Side-chain changes in a minibinder against a DUF1579 domain-containing protein

A surface built largely of β-strands, with hydrophobic side chains interspersed among charged ones, requires a binder to cover nonpolar patches without stranding polar groups. A site on a bacterial DUF1579 domain-containing protein posed this problem for a 93-residue minibinder.

Target sequence: MESKDTYNSLINFLIGKWDNVSFEVSDGKPIKRESYPETMIGKSKHVITITAHGYKEGKDLTRDMNLEISDGQITMSQGDFSAKGSVEGNVYYLKGNHKDVEFRFRLYTMGDKYVFHRETWKDGKAQQVDMSYLIRKTKEREYYGIKKT

Starting binder sequence: MDDDPIYRQRLERDEETGEPVLEINPRATRWSPESAEAYHRHVVREIAELEAIPDRTLTERVILAMLRADRAQLEEVLRNGTSSTGPSRVRVE

The two are predicted to dock like this:
Amino acid sequence: MESKDTYNSLINFLIGKWDNVSFEVSDGKPIKRESYPETMIGKSKHVITITAHGYKEGKDLTRDMNLEISDGQITMSQGDFSAKGSVEGNVYYLKGNHKDVEFRFRLYTMGDKYVFHRETWKDGKAQQVDMSYLIRKTKEREYYGIKKT
Amino acid sequence: MDDDPIYRQRLERDEETGEPVLEINPRATRWSPESAEAYHRHVVREIAELEAIPDRTLTERVILAMLRADRAQLEEVLRNGTSSTGPSRVRVE
């Protein structure tokens, strides 16, 4: 079922426009909910750029992150940061470090959607977890903090 | 094949108590036997690391709850070839 062709299929699936709906949990803070658009742009047959548009303090924040998928491996990078991983089941699990913080990511697809988890760890303690659902964009949507009931 | 398999797991708050609640939709993700075996090994390792943490914070308890829900689904799939469990909600303990 899983094969190296799965990696090529993932890049083709990810290219395009998405709405990110996310939740964030940090110690000592309320559960945070937000939404924003993301665009995945193909740079080559093995590399896409993830351009995320955040809405913070009434302003767009654009962040670019590269995702490279080749030879059974997945690498995520932005500036000096890098995380690497491979498939475990239908989940891509990546780990990387920035200074004394370890980042752990899980990415998996669900039909026409995908899910993206980020955990941050420091000194053996989890600091933050983000859970994002990505829904393919078919029309304009209202963005900013989203309540889920 | 459910109509709305948007989330395998989603964190919510109970409308009455305000306590964190994990919504679980096991059928949102399907597993091959190979995939279930591989991810089960990953989940078991991660659970063991979390269970070794004393006085876990809310963040750690949320992650642990998510992984425990994954372990339960994976073990059902490995035992029965599929998961028959429907949607559920569990408190983050």

The binder met the site with two helices, a strand and adjoining loops. Each trial mutated the working design, meaning the best so far, and was compared with it. All structures and binding effects were computed and would need confirmation by experiment.

In trial 1, there was reason to expect that I53N weakened binding. This binder loop isoleucine had rested against target W121 and K125, whereas asparagine only grazed K125. The short polar side chain probably covered that patch poorly, although polar contacts from the binder's first helix were also lost.

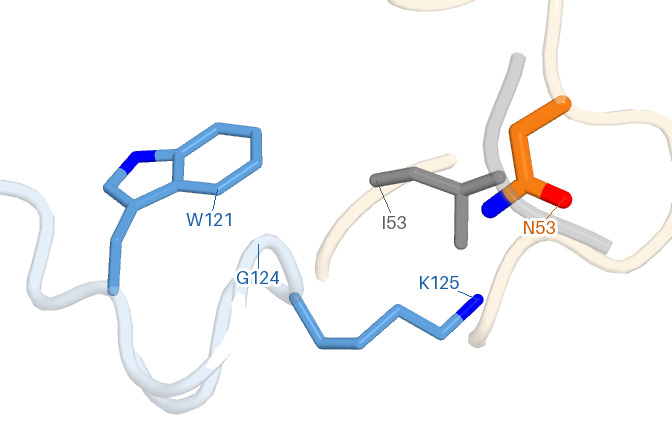
Binder I53N beside target W121, G124 and K125, with the old side chain gray, the new one orange and target residues blue. Throughout, dashed lines are the polar contacts of just the one model drawn; the text follows the consensus of the predictions, so the two can differ.

In the calculations for trial 2, R45Q appeared to compromise binding. Arginine in the first helix had formed a salt bridge with target E88, while neutral glutamine found no lasting partner. Loss of charge was a plausible cause, though the contacts did not establish that the bridge itself was essential.

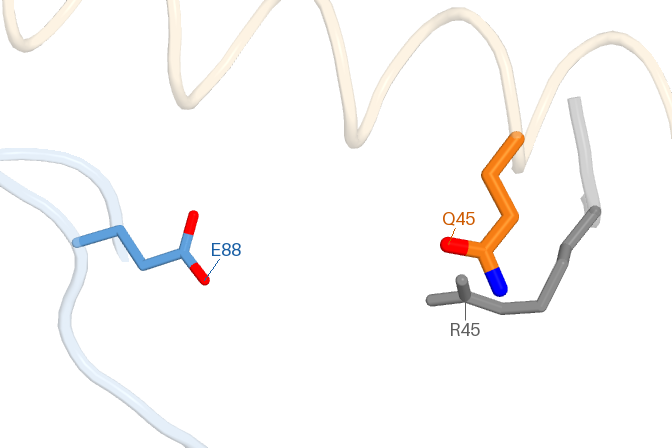
Binder R45Q beside target E88.

The modelled complex bearing A28M, in trial 3, was likely about as tight as that of the working design. The loop alanine had skimmed target M110, and methionine, despite its length, made no persistent contact. Binder H42 lost its hydrogen bond to target E88, suggesting that this bond was dispensable.

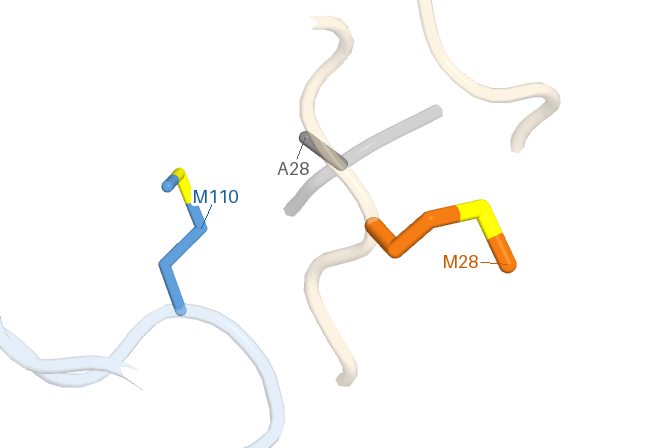
Binder A28M near target M110.

Trial 4 set R8L against the working design, and the prediction was a tie. The loop arginine had lain against target Y108 and hydrogen-bonded to it, with a backbone bond to target Y133. Leucine instead leaned on target M110 and Y133, apparently an even exchange of polar for nonpolar contact.

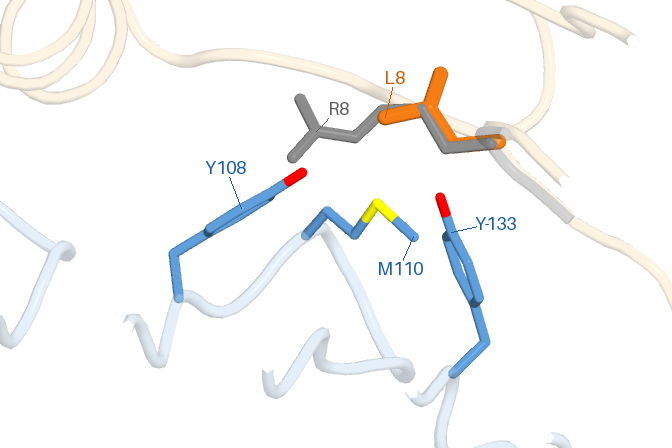
Binder R8L with target Y108, M110 and Y133, the old binder superimposed on the new pose.

In trial 5, E12D was expected to make binding neither stronger nor weaker. The strand glutamate had only brushed target I31 and R33. Aspartate kept the charge and a marginal contact with I31, so little seemed to depend on its length.

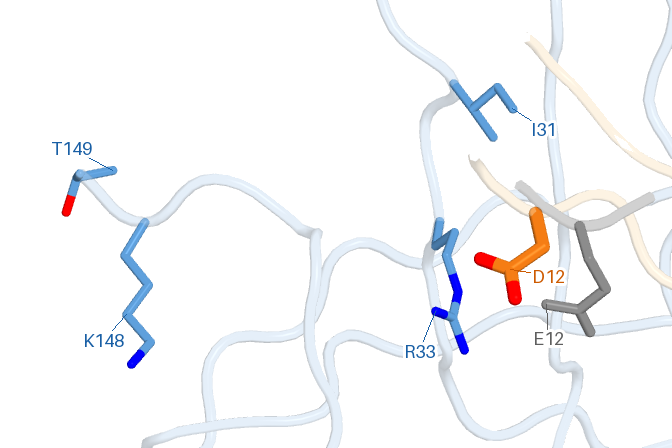
Binder E12D near target I31 and R33.

As modelled in trial 6, T29W, S35L, T59W and E60W together appeared to compromise binding severely. Binder T29, in a loop, had grazed target N90 and M110, and S35, in the first helix, had touched target G89. In the second helix, T59 had nestled against target A126 through V129 and hydrogen-bonded to the D27 backbone, while E60 had paired with target K125 and bonded to the A126 backbone. The variant could not be placed reliably, so crowding by the larger side chains remained a conjecture.

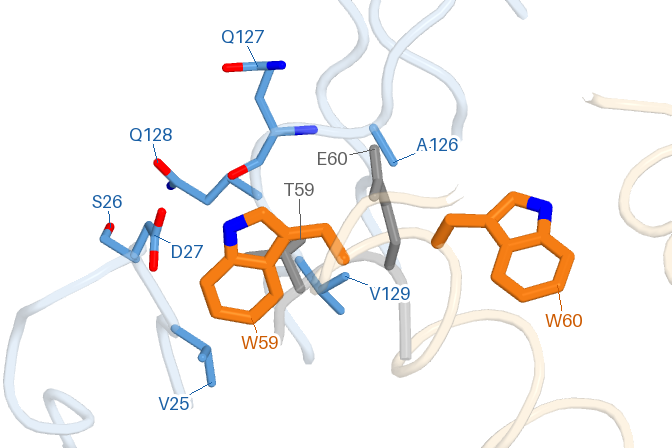
Binder T59W and E60W with target V25 through D27 and A126 through V129.

With R8V, in trial 7, the predicted complex was about as tight as before. Valine gave up arginine's hydrogen bonds but met the nonpolar target residues M110 and V115. The bridge from binder R45 to target E88 also disappeared, cautioning against blaming trial 2 on that bridge alone.

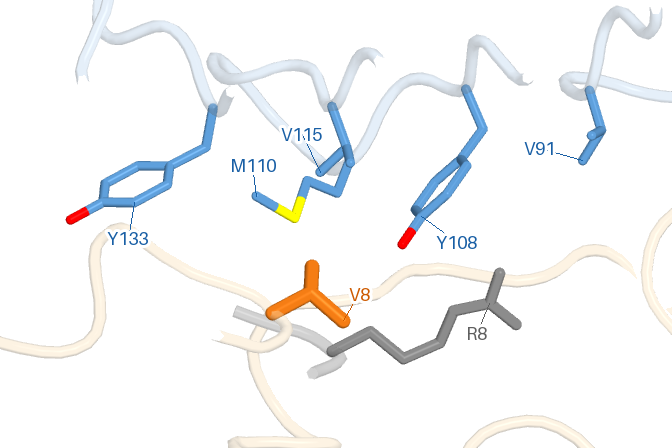
Binder R8V among target Y108, M110, V115 and Y133.

Trial 8 compared A38S, Y39Q, L58I and E60L with the working design, which held a large predicted advantage. In the first helix, serine loosened alanine's contact with target E88, and glutamine replaced an aromatic ring against target V91. In the second, residue 58 moved from target V25 to D27, while leucine forfeited glutamate's bonds to target K125 and A126. Salt bridges from the first helix vanished too, and no single mutation could be blamed.

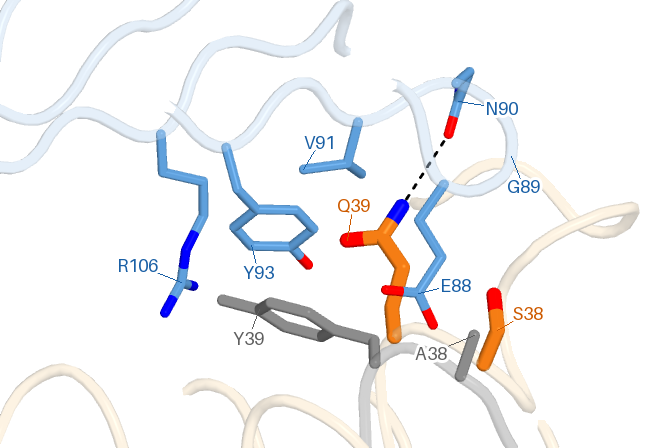
Binder Y39Q and A38S near target E88, V91 and Y93.

In trial 9, there were grounds to expect weaker binding from E15H, E46I, P54A and L67V. Binder loop residue 15 remained without a stable partner, while loop residue 54 and helical residue 67 stayed at the fringes of target K125 and R106, respectively. Isoleucine could not reproduce the salt bridge from E46, in the first helix, to target R104, a possible but unisolated cause.

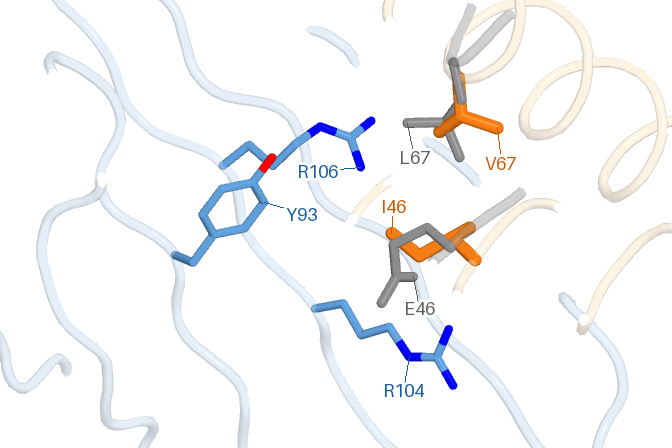
Binder E46I and L67V with target Y93, R104 and R106.

By computation, L11F appeared neutral in trial 10. The strand leucine had contacted target I31, and phenylalanine reached V25 as well. This hydrophobic patch seemed to accommodate the ring, while elsewhere binder E49 lost its salt bridge to target R104.

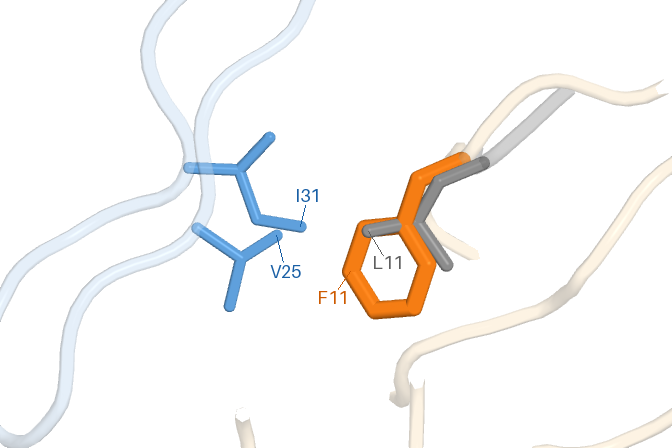
Binder L11F beside target V25 and I31.

The complex bearing R8M, in trial 11, was predicted to be no tighter or looser. Methionine lay against target Y108 and M110 without arginine's hydrogen bonds, suggesting, as leucine and valine had, that nonpolar contact sufficed here. The starting sequence remained the working design.

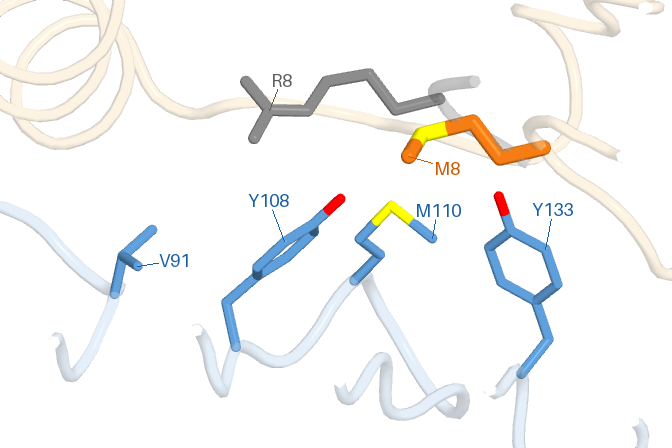
Binder R8M among target V91, Y108, M110 and Y133.

Trial 12 set R13I, I53R, L58F and T59V against the working design, and the predicted advantage went to the variant. Isoleucine in the strand kept contact with target I31, and arginine in the loop hydrogen-bonded to the target G124 backbone, perhaps using reach that asparagine had lacked. In the second helix, phenylalanine spanned target V25 and D27. Valine, similar in size to threonine, gave up a hydrogen bond but fitted against target S26 and D27 as well as A126 through V129. Their contributions could not be separated, and all four mutations were carried forward.

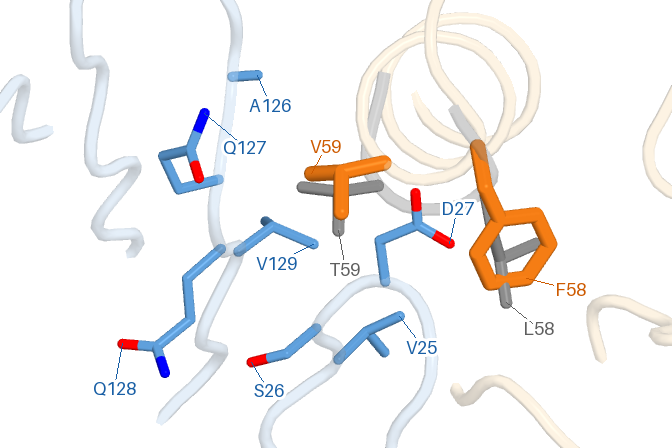
Binder T59V and L58F with target V25 through D27 and A126 through V129.

In trial 13, D2N was expected to leave binding about the same, and it was not retained. Aspartate, near the binder's N terminus, had lacked a stable partner. Asparagine only skirted target K139 and R141, consistent with a peripheral position.

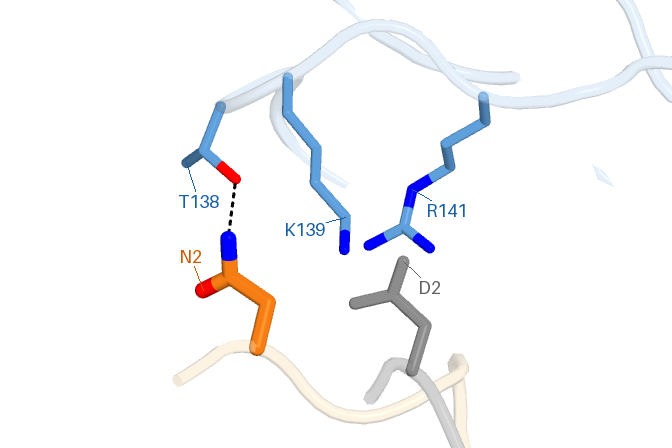
Binder D2N near target T138, K139 and R141, the old binder superimposed on the new pose.

In the models for trial 14, M1H, L11K, H42F and V59A appeared to impair binding greatly and were discarded. The binder's terminal residue stayed unengaged. Lysine lost the strand leucine's hold on target V25 and I31, and phenylalanine in the first helix kept target Y93 but lacked histidine's hydrogen bond to R106. Alanine no longer reached target S26, D27 or V129. The binder shifted and lost its backbone bonds to target Y133, so the damage may have been shared among several sites.

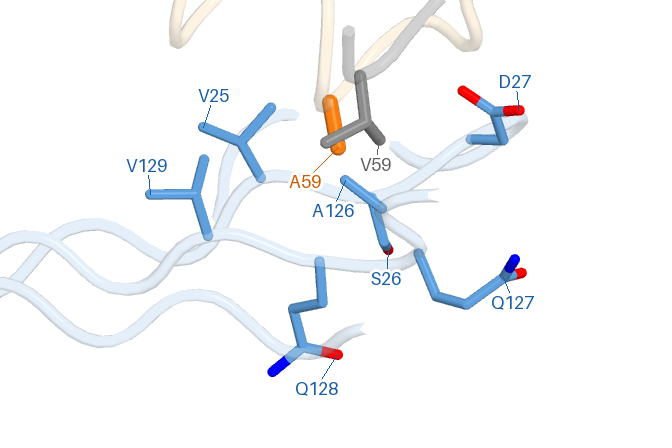
Binder V59A with target V25 through D27 and A126 through V129.

The complex bearing Q9F, in trial 15, was predicted to be far tighter than that of the working design. Phenylalanine preserved this strand position's backbone hydrogen bond to target Y133 and added packing against target H117. Elsewhere, binder Y7, R8 and R27 gained contacts with target F23, M110 and N90, respectively. Binder R10 no longer sat near the like-charged target R33, although binder E12 lost its salt bridge to that residue and binder R8 its backbone bond to target Y133. The ring probably filled space that glutamine had left underused, and the mutation was kept.

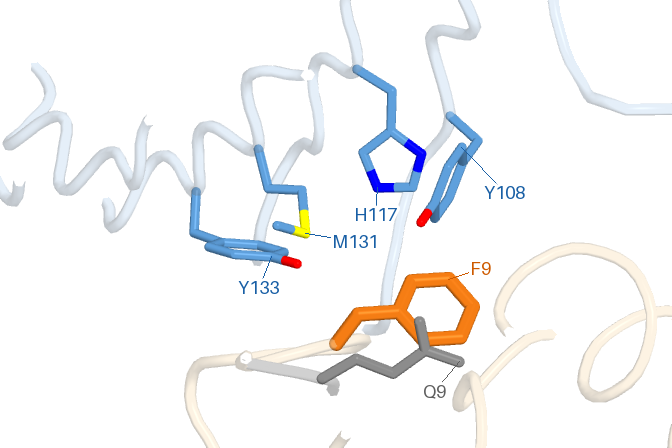
Binder Q9F among target Y108, H117, M131 and Y133.

The best design overall carried Q9F, R13I, I53R, L58F and T59V. Its interface was modelled with confidence, and it was predicted to bind far better than the start.

Final binder sequence: MDDDPIYRFRLEIDEETGEPVLEINPRATRWSPESAEAYHRHVVREIAELEARPDRTFVERVILAMLRADRAQLEEVLRNGTSSTGPSRVRVE

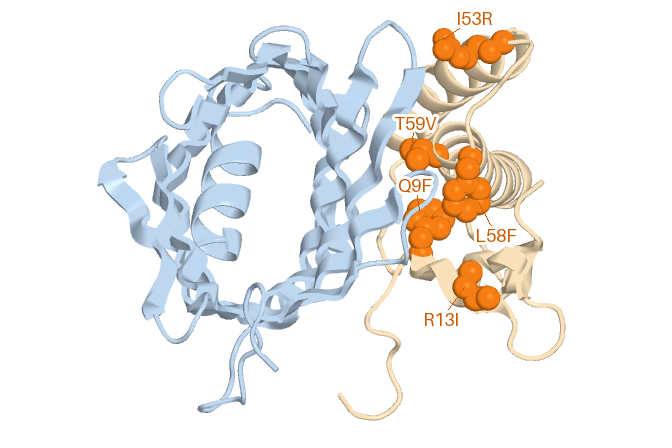
The final complex, with the target pale blue, the binder pale orange and side chains differing from the start as orange spheres.

The predictions most clearly favored an aromatic ring at binder position 9, against target H117. With less certainty, because the evidence came mostly from grouped mutations, they favored hydrophobic residues at binder positions 11 and 58 over the target V25 and I31 patch, valine at 59, and a side chain at 53 able to reach target W121 or G124. Polar chemistry was preferred at binder H42 and E46, facing target R106, at binder E60, facing the target A126 backbone, and at binder R45. Binder positions 2, 8, 12 and 28 tolerated the substitutions tried. The predictions argued against asparagine at 53, glutamine at 45, and combinations that put charge at 11, made 59 much larger or smaller, or stripped the polar groups from 42, 46 or 60.